# Mutating a minibinder against a periplasmic heavy metal sensor

The target is a periplasmic heavy metal sensor from an unclassified Prevotella, or possibly one domain of it.

Target sequence: MKRLFLTLISIAFLLLTASSQSRDKRLSKEHYQAQLAQFIIQEAQFTAKEAADFRVIFKEMQNKQRKTFEAMKDIWHKPGRGEKECAEAIRQKDKMDIELKNLQQQYHNKLLKVMPASKVFKAIIAEDKFHRQMLRKWSNKPKK

Starting binder: QEPSEEELEELEEKAFEKFFEVQEQPPNGRPSEEMLEELIQLFEKVADRSTDSTIVKMFAYMLPEIIFEVREQQ

Structure prediction before any mutation:
Amino acid sequence: MKRLFLTLISIAFLLLTASSQSRDKRLSKEHYQAQLAQFIIQEAQFTAKEAADFRVIFKEMQNKQRKTFEAMKDIWHKPGRGEKECAEAIRQKDKMDIELKNLQQQYHNKLLKVMPASKVFKAIIAEDKFHRQMLRKWSNKPKK
Amino acid sequence: QEPSEEELEELEEKAFEKFFEVQEQPPNGRPSEEMLEELIQLFEKVADRSTDSTIVKMFAYMLPEIIFEVREQQ
């Protein structure tokens, strides 16, 4: 009797925590990055070693890119439409575009040190494919 | 068939404008839900048509966050 009640309480607690996590996991930044990493590994067919090296490089570069994306959102905000404000917004947009391309190059160069170029190219394509799939899923039902 | 470069830029700009329009709405929720659905459709069109993977990636990070904000306030 007491073992059954303790087991049921433990199971109920696990179910509550799993249920509360399912939606947050789908939408959280950590779960998005984990799903993206797994998708890239599968699409580009990384070996276990390539996947391990990739995960370290990917996490570092995603953190840097996210900070730059937050700055770019501020540029797209409507700051006022005078000639001076437009000129400054253009200059700042171009600066951030260049910074993103530099980060992207660093990311690719780090991957090229640990896997063949053909797999780096497949990883680039897989990442773009994943982002487009994720955008589509909010407006529709089943993928594929 | 394929949109021109100018049409793609207009789509992407419209998607950004709608995003900030949704983000700036009062927290009463109801107009934000209708605008959120419009935003989702615009971002889907970007996913289907854009040739700029950097913008697509930025939108992919932006959309879940604003969906959370709007729907958590409901």
């Amino acid at each position: 009797m007491k073992r059954l009640f303790l087991t049921l309480i433990s199971i109920a607690f696990l179910l509550l925590t799993a249920s509360s996590q399912s939606r947050d996991k789908r939408l959280s930044k950590e779960h998005y990055q984990a799903q993206l990493a797994q998708f890239i590994i599968q699409e580009a067919q990384f070996t276990a070693k390539e996947a391990a090296d990739f995960r370290v490089i990917f996490k570092e570069m995603q953190n840097k890119q996210r900070k730059t994306f937050e700055a770019m959102k501020d540029i797209w905000h409507k700051p006022g439409r005078g000639e001076k404000e437009c000129a400054e917004a253009i200059r700042q947009k171009d600066k951030m575009d260049i910074e993103l391309k530099n980060l992207q190059q660093q990311y690719h160069n780090k991957l090229l040190k640990v896997m063949p170029a053909s797999k780096v190219f497949k990883a680039i394509i897989a990442e773009d494919k994943f982002h487009r799939q994720m955008l589509r899923k909010w407006s529709n039902k089943p993928k594929k | 068939q394929e949109p021109s470069e100018e049409e793609l830029e207009e789509l992407e700009e419209k998607a950004f404008e709608k995003f900030f329009e949704v983000q700036e709405q009062p927290p009463n929720g109801r107009p934000s839900e209708e605008m959120l659905e419009e935003l989702i459709q615009l971002f889907e069109k970007v996913a289907d048509r854009s040739t700029d993977s950097t913008i697509v990636k930025m939108f992919a990070y932006m959309l879940p966050e604003i969906i959370f904000e709007v729907r958590e306030q409901q």

All structures and mutation effects here come from computation, and none from experiment.

## 1. V56→G and M58→T

With V56→G and M58→T in the binder's third helix, computed binding drops sharply. V56 lay against target H131 and R132, and M58 against target F69. The mutant cannot be placed reliably, so its contacts are unknown, but both mutations remove nonpolar surface, and glycine may loosen the helix. The starting design remains the current lead.

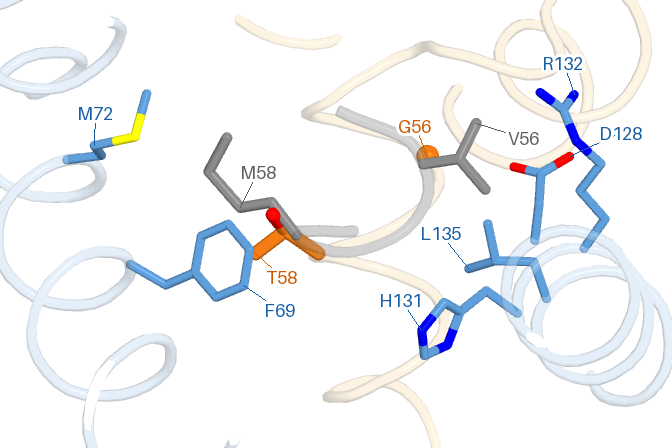
V56→G and M58→T overlaid on the earlier pose, with old side chains gray, new ones orange, and target residues including F69, H131 and R132 blue. Throughout, dashed lines are the polar contacts of just the one model drawn; the description keeps to bonds found in a majority of the models.

## 2. E24→H and F59→W

The mutant carrying E24→H and F59→W is expected to be a much weaker binder. In helix 1, position 24 trades its hydrogen bond to target H77 for bonds to target R81 and the K78 backbone. W59 still meets target L135, but the binder shifts and its Y61 loses target Q62 and H131, which may outweigh the new bonds.

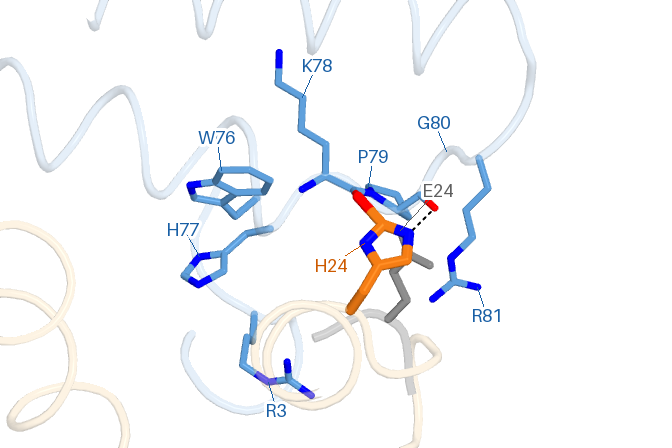
E24→H with target H77, K78, P79 and R81.

## 3. K57→Q and P64→L

K57→Q and P64→L, both in helix 3, make the modelled interaction stronger. Q57 keeps lysine's contacts with target Q65, F69 and H131, and replaces the salt bridge to target E127 with a hydrogen bond. P64 touched target W138, whereas L64 also reaches Y32. Leucine plausibly suits both these aromatic rings and the helix better than proline, though either mutation could be responsible. This mutant becomes the current lead.

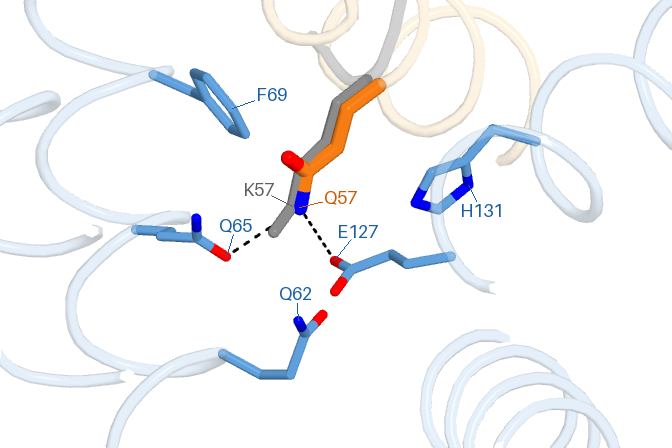
K57→Q with target Q65, F69, E127 and H131.

## 4. L64→M and R71→L

After L64→M and R71→L, predicted binding is about the same. M64 retains target Y32 and W138 and adds L15 and L27, while position 71 only grazes the target before and after. Another large nonpolar side chain seems acceptable at 64, but neither mutation is kept.

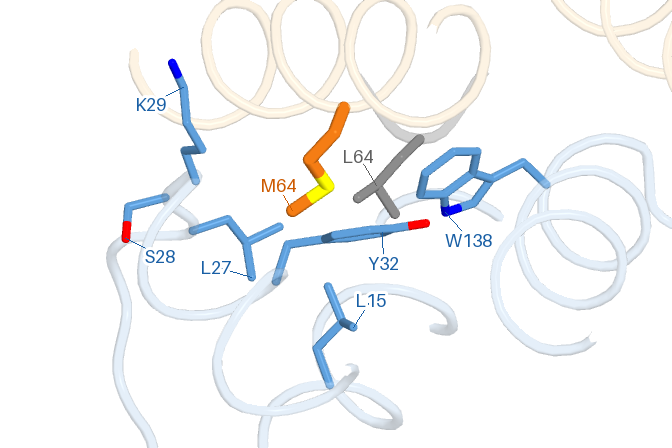
L64→M with target L15, L27, Y32 and W138.

## 5. F16→R and F68→E

Computed binding goes up with F16→R and F68→E. In helix 1, arginine rests on target W76 as phenylalanine did. In helix 3, F68 lay against target D24, K25 and S28, while E68 hydrogen-bonds to S28. A polar side chain may suit that polar patch better, although its effect is not isolated. Both mutations join the current lead.

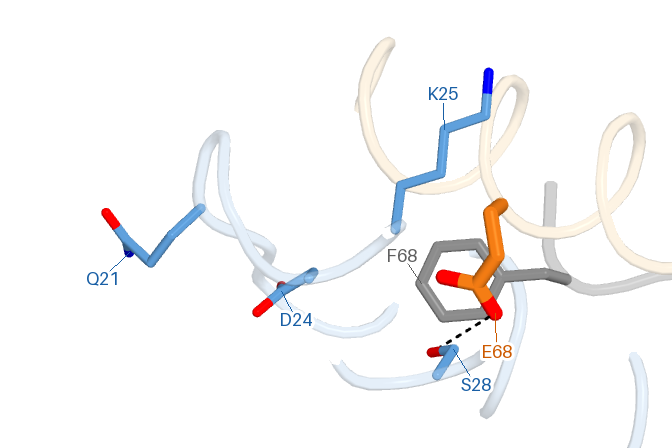
F68→E with target D24, K25 and S28.

## 6. F20→Q and Q23→E

Predicted binding is weaker with F20→Q and Q23→E in helix 1. F20 sat against target K73, W76 and H77, but Q20 finds no lasting partner, and position 23 has none in either form. The binder moves, bringing helix 1 to target L4 and T7. This suggests that the ring helps hold the helix in place.

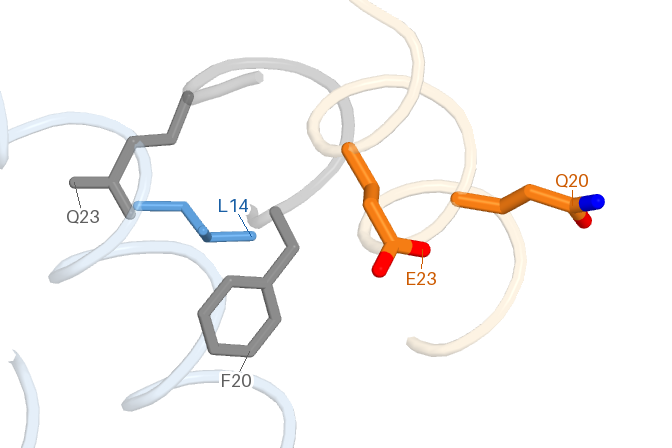
F20→Q and Q23→E with target L14, the old binder overlaid on the new pose.

## 7. F19→V and F43→V

Introducing F19→V and F43→V makes the modelled interaction much weaker. Position 19 loses target K73. In helix 2, V43 still touches target L135, but nearby binder A47 no longer does. Valine is shorter than phenylalanine and less suited to helices, so both reach and fold may suffer.

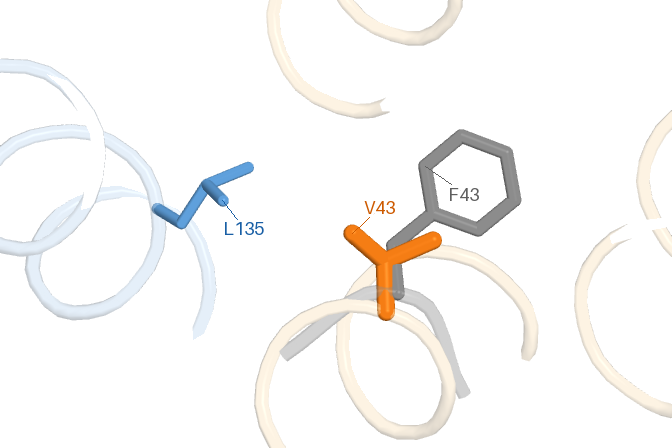
F43→V with target L135.

## 8. E24→D and D52→E

With E24→D and D52→E, computed binding falls steeply. D24 loses the hydrogen bond to target H77, perhaps because it is one carbon shorter. Loop residue 52 gives up a faint contact with target R132, and the binder repositions. Preserving charge does not guarantee that geometry is preserved.

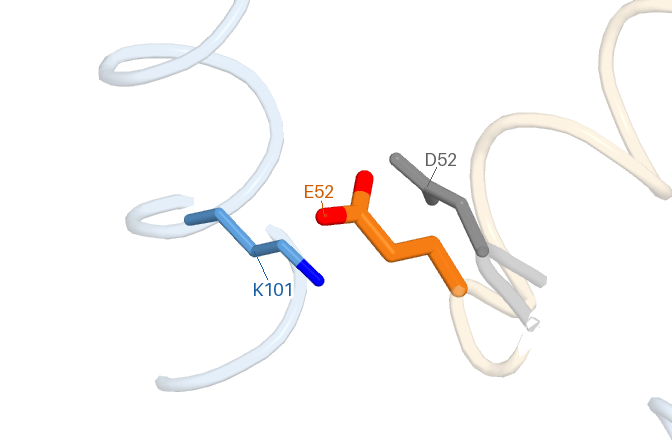
D52→E with target K101.

## 9. Y61→M and E68→K

Y61→M with E68→K is expected to give a weaker binder. Y61 touched target Y32, F69 and H131 and hydrogen-bonded to Q62. Methionine, lacking both ring and hydroxyl, keeps only Y32. K68 loses the bond to target S28 and the binder shifts, so either mutation could contribute.

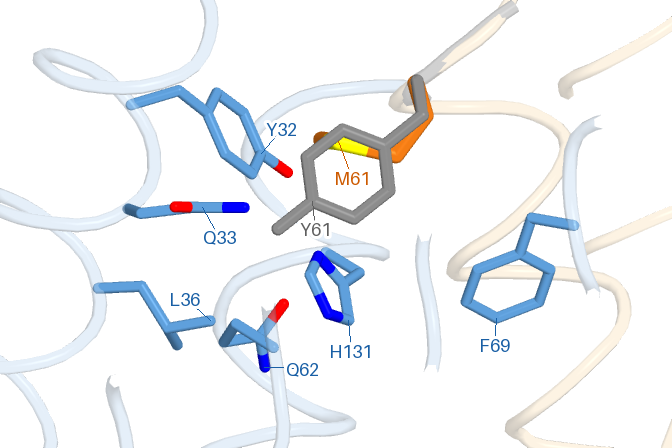
Y61→M with target Y32, Q62, F69 and H131.

## 10. F43→A and E68→K

When F43→A accompanies E68→K, predicted binding is far weaker. Alanine hardly reaches target L135, which F43 leaned on. K68 lies against target K25 and S28 without glutamate's hydrogen bond, and the binder settles differently. Lost nonpolar bulk and neighbouring positive charges are both plausible costs.

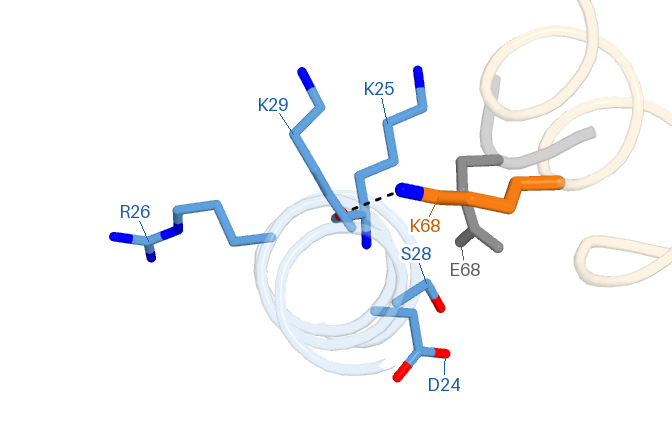
E68→K with target K25, S28 and K29.

## 11. F19→M and V56→F

The modelled interaction gets much weaker with F19→M and V56→F. F19 touched target K73, and V56 target H131 and R132, but no dependable arrangement emerges for the mutant. Together with the glycine mutant, this hints that position 56 needs an intermediate size, although each carries a second mutation.

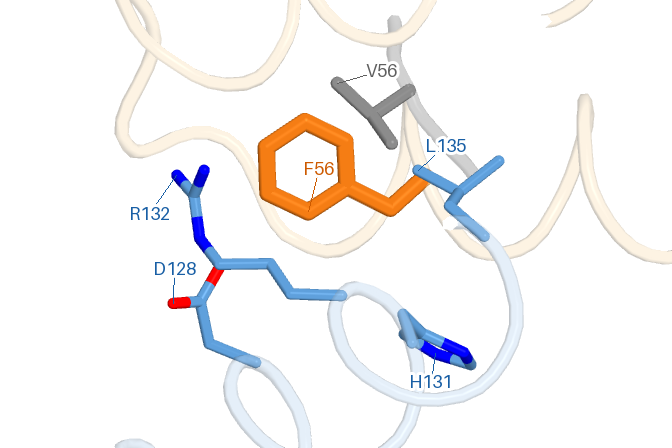
V56→F with target D128, H131, R132 and L135.

## 12. F20→Q and R71→A

Computed binding goes down with F20→Q and R71→A. Q20 only skims target H77 and P79, where the ring had engaged K73, W76 and H77, and the binder moves again. R71 scarcely reached target D24 and A71 has no stable contact, making position 20 the likelier cause.

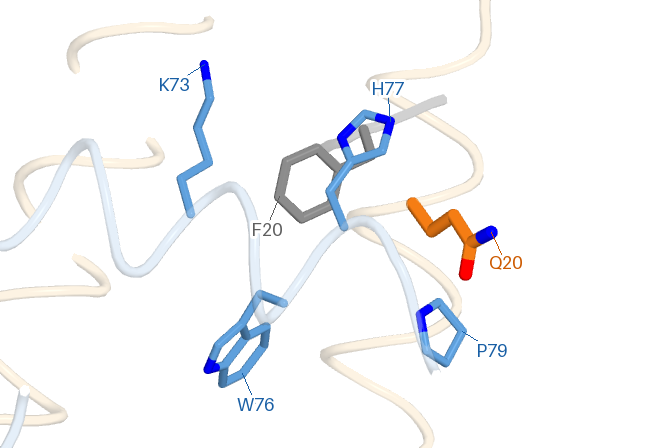
F20→Q with target K73, W76, H77 and P79.

## 13. F19→L and F20→L

The pair F19→L and F20→L weakens predicted binding. Both positions leave the patch formed by target K73, W76 and H77. L19 meets target T7, S10 and I11 instead, while L20 has no regular partner. Nonpolar character alone seems insufficient to replace these rings.

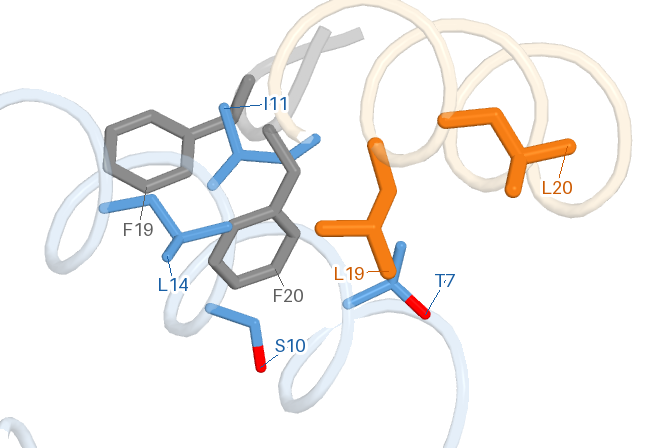
F19→L and F20→L with target T7, S10, I11 and L14, the old binder overlaid on the new pose.

## 14. E33→N and Q57→M

E33→N and Q57→M leave computed binding essentially unchanged. Position 33 in helix 2 makes no lasting contact either way. M57 keeps target H131 but loses F69 and the hydrogen bonds to Q65 and E127. The contacts do not explain why this costs so little. The current lead stays as it is.

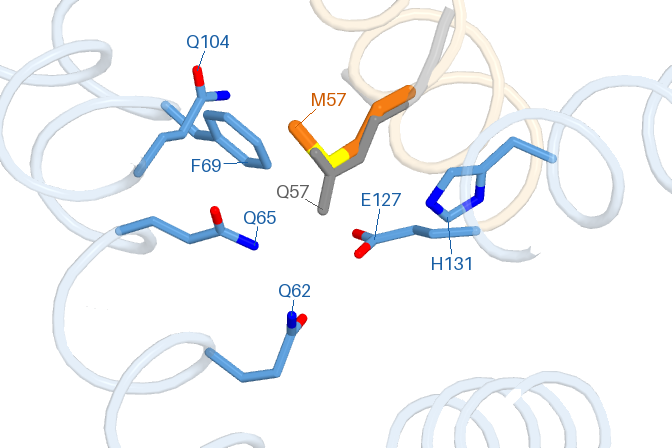
Q57→M with target Q65, F69, E127 and H131.

## 15. Y61→H and L64→A

A much weaker binder is expected from Y61→H and L64→A. Of tyrosine's partners, H61 retains only target F69, while A64 loses target K29, Y32 and W138. The binder shifts, probably because these smaller side chains on successive helical turns no longer fill the target's aromatic surface.

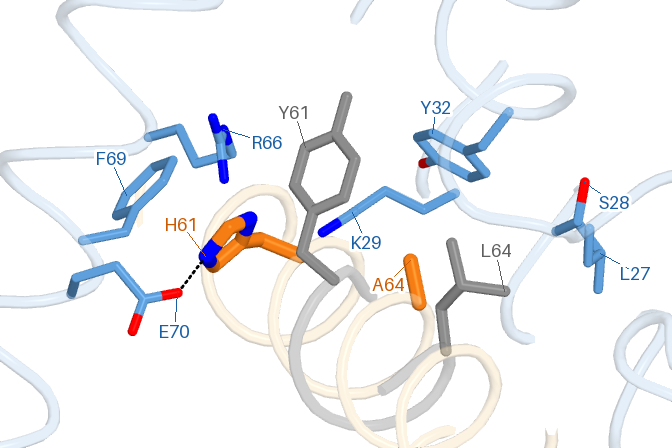
Y61→H and L64→A with target K29, Y32 and F69.

## 16. E24→Q and D52→L

Predicted binding is much weaker after E24→Q and D52→L. Q24 touches target H77 without glutamate's hydrogen bond, and L52, like aspartate, just brushes target R132. Binder T54 and Q57 also lose bonds to target Q104 and E127, respectively. The charge at 24 may matter, or leucine may disturb the loop before helix 3.

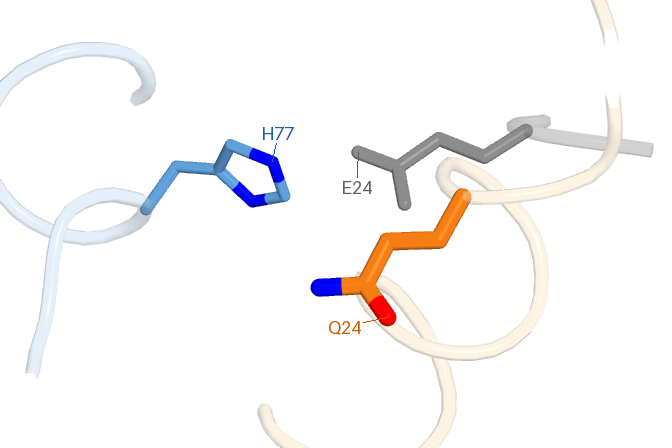
E24→Q with target H77.

## 17. F19→L and I40→L

F19→L and I40→L send computed binding sharply down. L19 loses target K73, while L40 keeps isoleucine's contacts with target W138 and S139. Hydrogen bonds from binder E24 to target H77 and from binder Q41 to the target S139 backbone disappear, suggesting that changes of shape can unsettle neighbouring contacts.

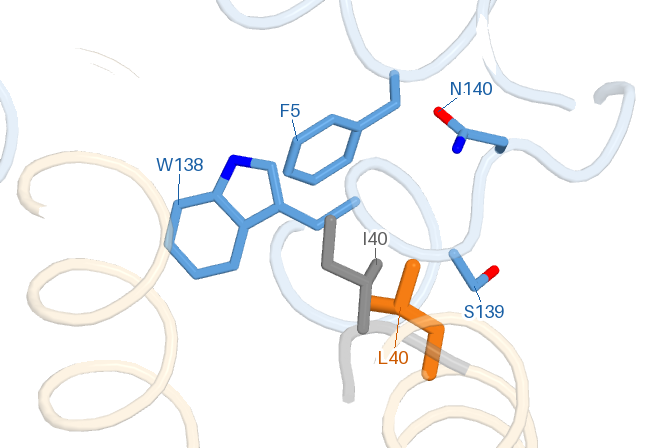
I40→L with target W138 and S139.

## 18. F59→L and E65→D

With F59→L and E65→D in helix 3, the modelled interaction gets weaker. F59 rested on target W76, whereas L59 only grazes target L135. The shorter acid at 65 moves its salt bridge from target K73 to K29. Both mutations withdraw contacts from the target's K73 and W76 patch, which may explain the decline.

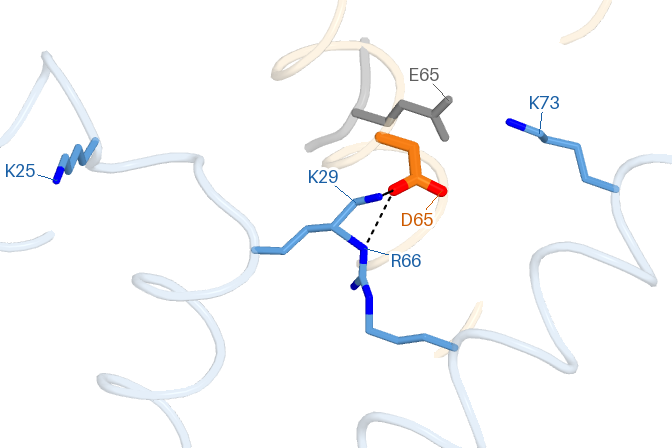
E65→D with target K29 and K73.

## What this target wants from a binder

The best design is mutant 5, carrying F16→R, K57→Q, P64→L and F68→E. Its predicted binding is far stronger than that of the start, and its interface is modelled with confidence.

Final sequence: QEPSEEELEELEEKAREKFFEVQEQPPNGRPSEEMLEELIQLFEKVADRSTDSTIVQMFAYMLLEIIEEVREQQ

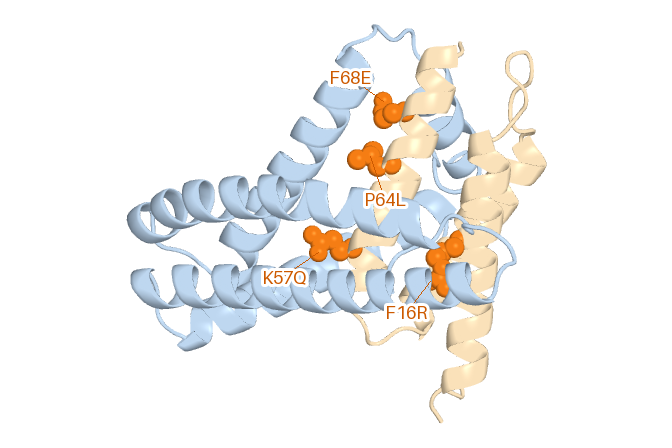
The final complex, with the target pale blue, the binder pale orange and the side chains that differ from the start as orange spheres.

Because the mutations come in pairs, preferences at single positions are inferences. On binder helix 3, the predictions favor a compact V56 against target H131 and R132, and Y61 among target Y32, F69 and H131 with a hydrogen bond to Q62. They also favor a large nonpolar residue at 64, leucine or methionine, against target Y32 and W138. Position 57 appears to accept glutamine or methionine.

Around this centre, the predictions favor aromatic rings: binder F19, F20 and F59 on the patch of target K73, W76 and H77, and binder F43 on target L135. Binder I40 covers target W138 and S139, and binder R16 lies on target W76. Glutamates are preferred at binder positions 24, 65 and 68, where they reach target H77, K73 and S28, respectively.

The predictions argue against replacing those rings or Y61 with smaller side chains, and against glycine or phenylalanine at 56, proline or alanine at 64, shorter acids at 24 or 65, and lysine at 68.